Engineer: The target is an ACT domain protein from Eubacteriales: MFIKQLSVFLENKRGRLVEITELIAQAGIDLRAVSLADTSDFGILRVIVDKPDEAEKVLRAAGHTVALTDVIAVGLKDDPGQFSKAIKVLAENNIQVEYMYAFTGNHQGTAYVIMKLDDLDAGIKALNQSGATILTTDDVYNM

The starting nanobody, numbered sequentially like the target, is: DVQLQASGGGSVQAGGSLRLSCVASQNVLSMGFMGWYRQVPGSQRERVALIVLGGTIYAGSVEGRFTISRDNAKNSIYLQMNNLKPEDSAVYYCRAYKQREYWGQGTQVTVSS

This is the structural model for those sequences.
Amino acid sequence: MFIKQLSVFLENKRGRLVEITELIAQAGIDLRAVSLADTSDFGILRVIVDKPDEAEKVLRAAGHTVALTDVIAVGLKDDPGQFSKAIKVLAENNIQVEYMYAFTGNHQGTAYVIMKLDDLDAGIKALNQSGATILTTDDVYNM
Amino acid sequence: DVQLQASGGGSVQAGGSLRLSCVASQNVLSMGFMGWYRQVPGSQRERVALIVLGGTIYAGSVEGRFTISRDNAKNSIYLQMNNLKPEDSAVYYCRAYKQREYWGQGTQVTVSS
Repeated sequence: MFIKQLSVFLENKRGRLVEITELIAQAGIDLRAVSLADTSDFGILRVIVDKPDEAEKVLRAAGHTVALTDVIAVGLKDDPGQFSKAIKVLAENNIQVEYMYAFTGNHQGTAYVIMKLDDLDAGIKALNQSGATILTTDDVYNM
Repeated sequence: DVQLQASGGGSVQAGGSLRLSCVASQNVLSMGFMGWYRQVPGSQRERVALIVLGGTIYAGSVEGRFTISRDNAKNSIYLQMNNLKPEDSAVYYCRAYKQREYWGQGTQVTVSS
């Protein structure tokens, strides 16, 4: 149920981002989604890849500070009320969305959103009971 | 709505040691990052040490002398400062980031030669 997000510390975004993306590409690893979280003095690159354990190993061997973070992928029909409904369900269950970002591309009228929640297990339970779709690891890694 | 309380500063002779503590009002380390920054009057704050993504990052000027650590049960981070030098004198600030950045009030460290 949980998918693994690769999180990478970026001290100098200009040179580091090119290096990171080239290392991933050279290892034959596909990117599914990308997001950059910026602070006042460094960044965190967040990526979903098809081979998260190998990506972590490759980047760590190159001297990057990286970790795998558990997140979920939520499928929402491309319909105006669906995103708001999902957010409302999480709020009603006292589940905070720490951050979210979208996959690239559309899959048969469904938008996919990566979510980091303060309580992933409770969040999955709440979203399933409301009828939202939670992607499996096979769904995400075999896209 | 995250509050940070930094403590442990003081005066010490060069070569001495101090241990700083920072307590957060809620759990930040499981989802964010925390660190120590320092500022000399008239200068910008500079990053000293950071716990991020399960690892640590140190400024070059303190590497090998300072150690950042955490106690998740107490929502706390610490900075062990060894072999202190006069240029380490500053106000040390605890920082946390969870959706936005939060700063503590700071604790003065003074190192005399």

Analyst: Every structure and binding outcome here comes from computation, not experiment.

Engineer: What does G32D do in the binder's CDR1?

Analyst: Predicted affinity increases, and this becomes the working design. Neither glycine nor aspartate holds a steady target contact, so the cause is unclear. Elsewhere, binder R47 gains a hydrogen bond to target D41's backbone, while binder M31 leaves target E98.

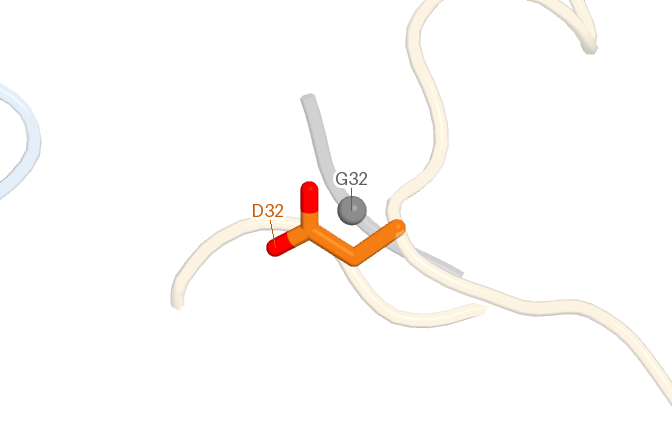
G32D has no target residue near enough to draw; close-ups show old side chains in gray, new ones in orange and target residues in blue. The close-ups each come from a single predicted structure, whose polar contacts are dashed; the description keeps to bonds found in a majority of the models.

Engineer: How about F33M+L50I+E101N?

Analyst: That is predicted to bind worse. Binder position 33 loses target T39, and position 50 loses target F42, while 101, in CDR3, stays peripheral. Thinner nonpolar coverage may be responsible, but the swaps cannot be separated.

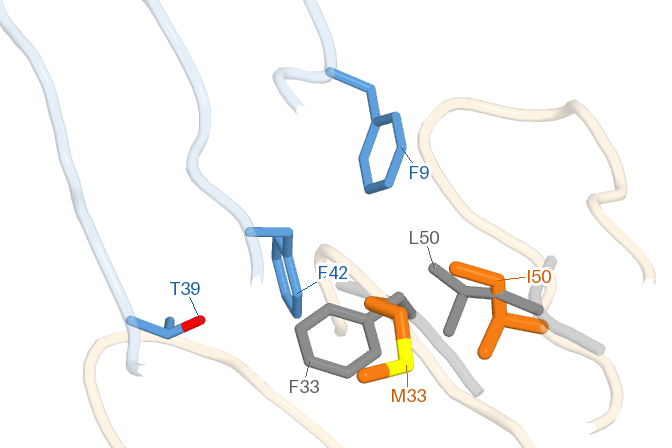
F33M and L50I with target F9, T39 and F42.

Engineer: And V52F, in CDR2?

Analyst: Predicted affinity decreases. Valine touches only target F9, whereas the ring also reaches S7, V8, F42 and I44. However, binder L53 loses target S7 and V8, and binder R47 loses its backbone hydrogen bond. The ring may be displacing contacts as well as adding them.

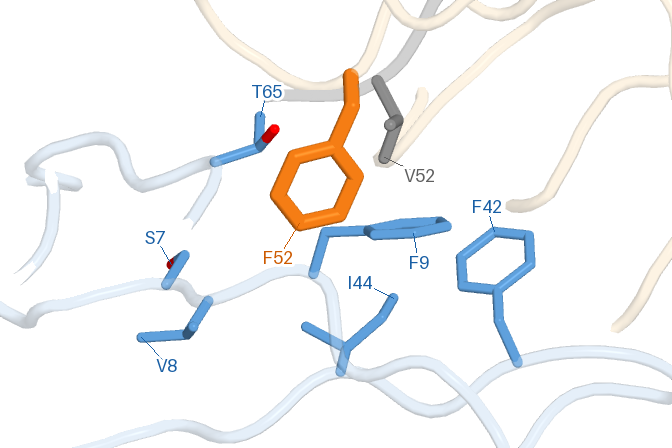
V52F with target S7, V8, F9, F42 and I44.

Engineer: What happens with L53F+K98R+Q99G?

Analyst: There is a large predicted loss. Binder F53 keeps most of leucine's partners but loses target I44. In CDR3, arginine preserves the salt bridge to target E98, while glycine gives up the hydrogen bond to target Q96. No single swap can be blamed.

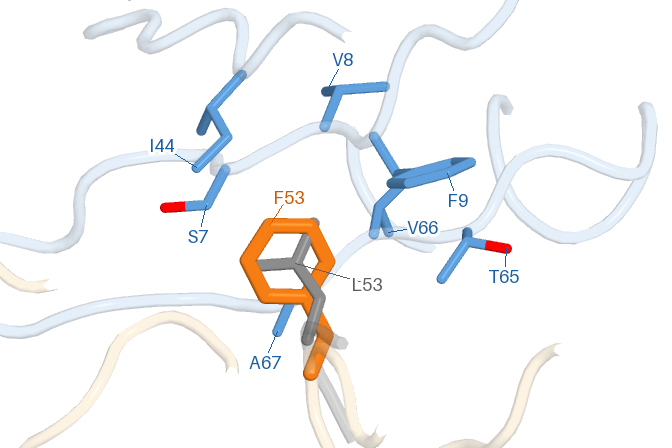
L53F with target S7, V8, F9, I44 and T65 to A67.

Engineer: What about K98T alone?

Analyst: It scores below the working design. The binder trades a salt bridge with target E98 for a backbone hydrogen bond to target R46. The pose shifts, separating binder L50 from target F9 and binder Q99 from target Q96. Here the trade apparently does not pay.

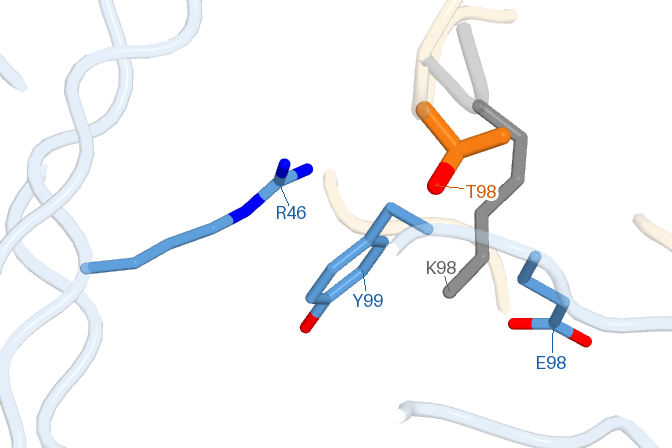
K98T with target R46, E98 and Y99, the old binder overlaid on the new pose.

Engineer: How does G55D fare in CDR2?

Analyst: Predicted affinity is lower. Glycine has no steady partner, while aspartate rests against target T65 without forming a salt bridge. Binder R47 also loses its backbone hydrogen bond. An unpaired charge at the interface may cost more than the contact earns.

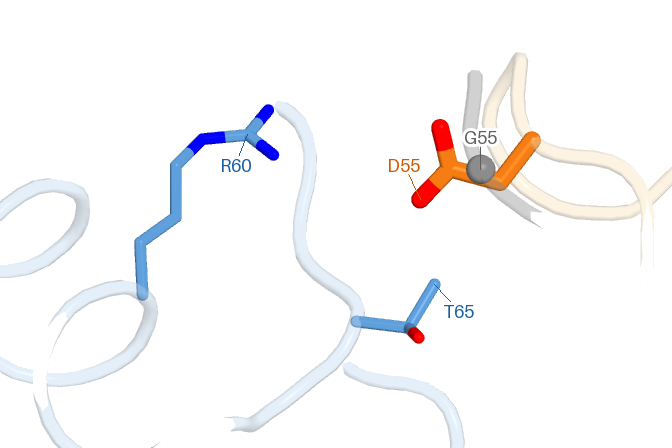
G55D with target R60 and T65.

Engineer: Suppose the swaps are F33V+Y97F+K98T?

Analyst: They bring a predicted gain and become part of the working design. Binder Y97 has no steady contact, but F97 lies against target A37, T39 and F42. The smaller V33 keeps target F42, perhaps leaving room for that ring. Binder T98 meets target Y99 and bonds through its backbone to R46. In the shifted pose, binder D32 forms a salt bridge with target R46, though binder L50 loses target F9 and F42. Since K98T alone scores lower, the gain seems to need one or both companion swaps.

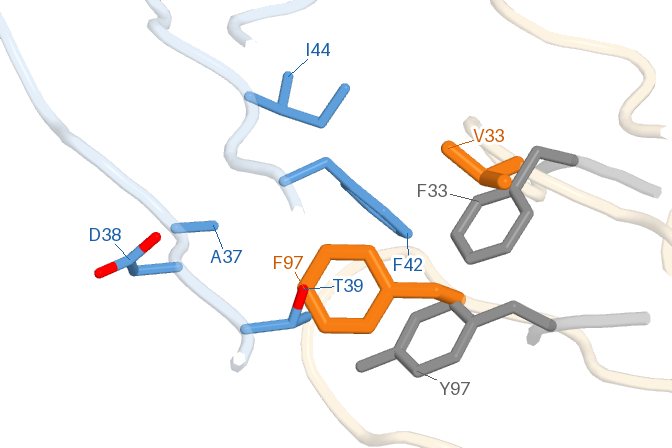
Y97F and F33V with target A37, D38, T39, F42 and I44.

Engineer: What does D32N do from there?

Analyst: The design is predicted to bind worse. Asparagine still touches target I44, but the salt bridge to target R46 becomes a hydrogen bond. The two side chains are similar in shape, which suggests that the negative charge matters.

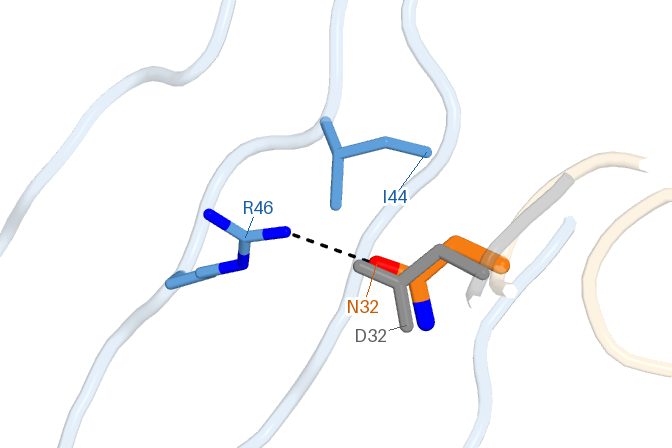
D32N with target I44 and R46.

Engineer: And V52F+G55D together?

Analyst: Predicted affinity is higher, so both swaps carry forward. Binder F52 spreads from target F9 onto S7, V8, I44 and T65, largely taking over from binder L53. Binder D55 touches target T65 and now forms a salt bridge with R60, while binder L50 regains target F9. Each swap alone is a predicted loss on the earlier working design, so their pairing, the shifted pose or both may explain the reversal.

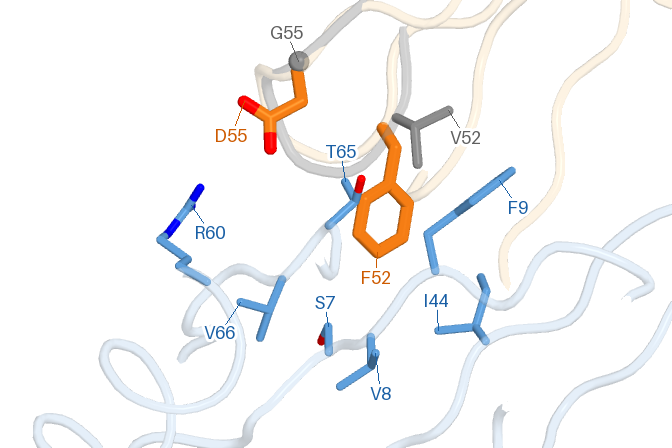
V52F and G55D with target S7, V8, F9, I44, R60 and T65.

Engineer: How does V33N+L50Y+I57E compare?

Analyst: It scores far below the working design. No reliable pose emerges, so the new contacts are unknown. The original binder residues cover target F9 and F42, and more polar replacements plausibly suit those rings poorly.

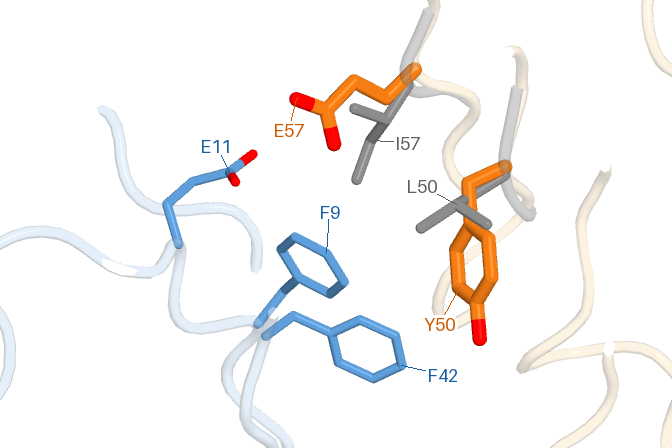
L50Y and I57E overlaid on the earlier pose, with target F9, E11 and F42.

Engineer: What comes of D32W+D55Y+T98D?

Analyst: Predicted affinity decreases sharply. Binder W32 finds no steady partner, and the salt bridges to target R46 and R60 both disappear. Binder Y55 touches target F9 and hydrogen-bonds to E11, but binder D98 puts a negative charge beside target E98. Poorer charge matching is a likely explanation.

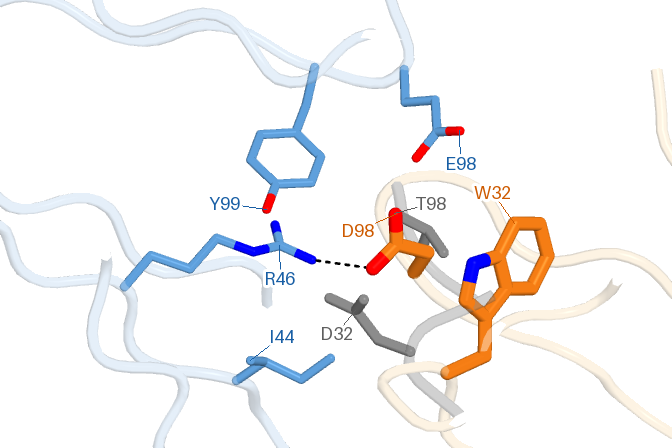
T98D and D32W with target I44, R46, E98 and Y99.

Engineer: What about F52L+I57L+Q99S?

Analyst: That is predicted to bind much worse. Binder L52 loses target S7, V8 and I44, and binder L57 only grazes F9. Binder S99 bonds to target E98's backbone, giving up glutamine's contacts with R46 and Y99. Binder L53 returns to target S7, V8 and F9, apparently without making up the difference.

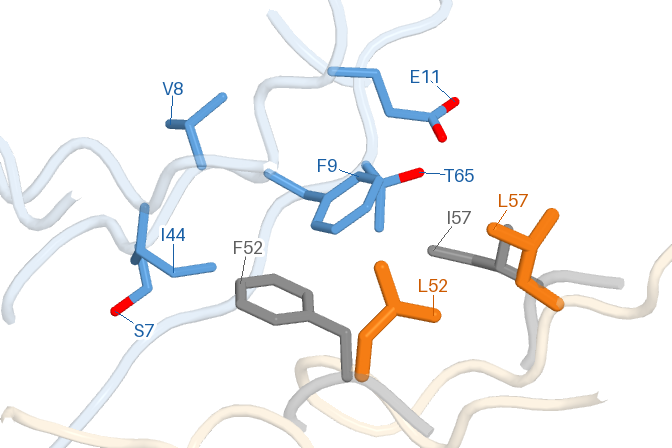
F52L and I57L with target S7, V8, F9, E11, I44 and T65.

Engineer: And L53I?

Analyst: Predicted affinity is essentially unchanged, and the working design keeps leucine. Either side chain rests against target A67. With binder F52 covering the neighboring strand, this position seems to tolerate the different branching.

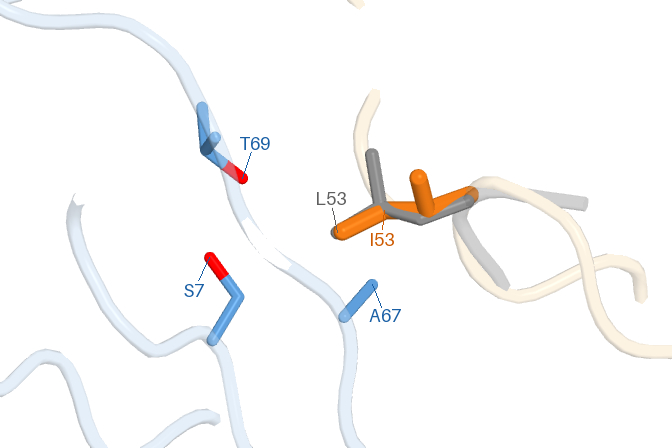
L53I with target S7, A67 and T69.

Engineer: What does S30V do in CDR1?

Analyst: It scores about level, so serine stays. The binder exchanges a hydrogen bond to target E98 for a contact with target D118, and the two may roughly offset each other.

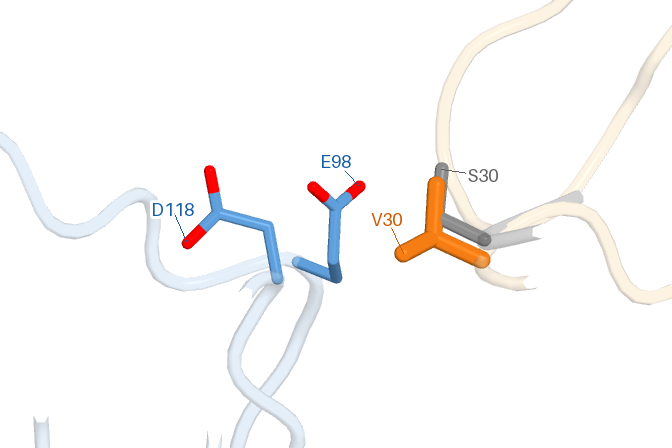
S30V with target E98 and D118.

Engineer: How does V33T+I57Y+R95W fare?

Analyst: The result is a large predicted loss. Binder T33 leaves target F42, and binder Y57 moves from target F9 to T65. Binder W95 still touches target F42 but cannot form arginine's salt bridge with D41. Binder R47 loses its bridge to D41 too, so disruption around that acid probably contributes.

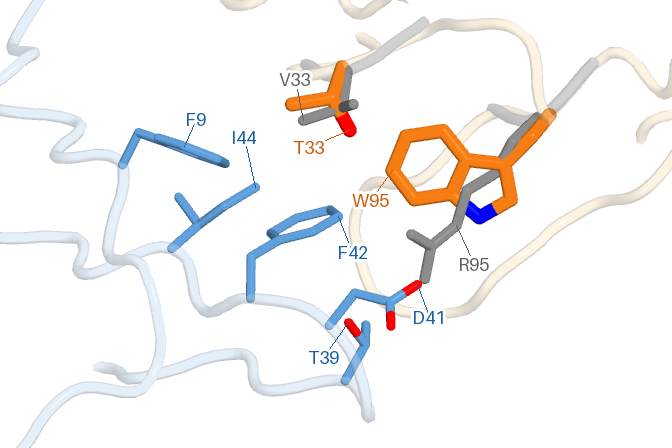
R95W and V33T with target F9, T39, D41, F42 and I44.

Engineer: And F52W+I57L+T98I?

Analyst: Predicted affinity is far lower. Binder W52 keeps phenylalanine's partners, but binder L57 leaves target F9. Binder I98 touches target E98 and Y99 without the backbone bond to R46, and binder R47 loses its salt bridge with target D41. Tryptophan's own effect cannot be isolated.

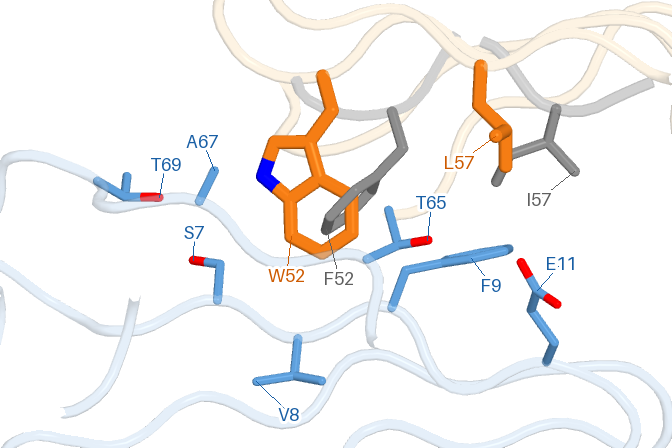
F52W and I57L with target S7, V8, F9, E11 and T65.

Engineer: Which design is best overall?

Analyst: The one carrying G32D+F33V+V52F+G55D+Y97F+K98T. It is predicted to bind far better than the start, with a confidently modelled interface.

Its sequence is: DVQLQASGGGSVQAGGSLRLSCVASQNVLSMDVMGWYRQVPGSQRERVALIFLGDTIYAGSVEGRFTISRDNAKNSIYLQMNNLKPEDSAVYYCRAFTQREYWGQGTQVTVSS

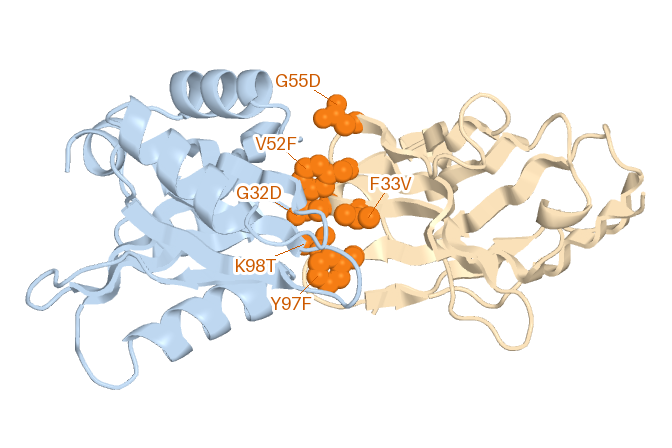
The final complex, with the target pale blue, the binder pale orange and side chains that differ from the start as orange spheres.

Engineer: So what does this target want from a binder?

Analyst: The predictions favor nonpolar cover for target F9, F42 and I44, supplied by binder V33, L50, I57 and the rings of F52 and F97. Around that patch they favor matched charges: binder D32 against target R46, binder D55 against target R60, and binder R47 and R95 against target D41, with R47 also reaching E11. Binder Y37 adds a hydrogen bond to target D41, and binder T98 and Q99 hold target R46 and Y99. Binder positions 30 and 53 tolerate the modest swaps tried.

The predictions disfavor removing those charges, making the nonpolar patch more polar, replacing binder I57, or placing an acid beside target E98, although most of that evidence comes from combined swaps. They also favor judging swaps in context, since one that scores lower alone can belong to a combination that scores higher.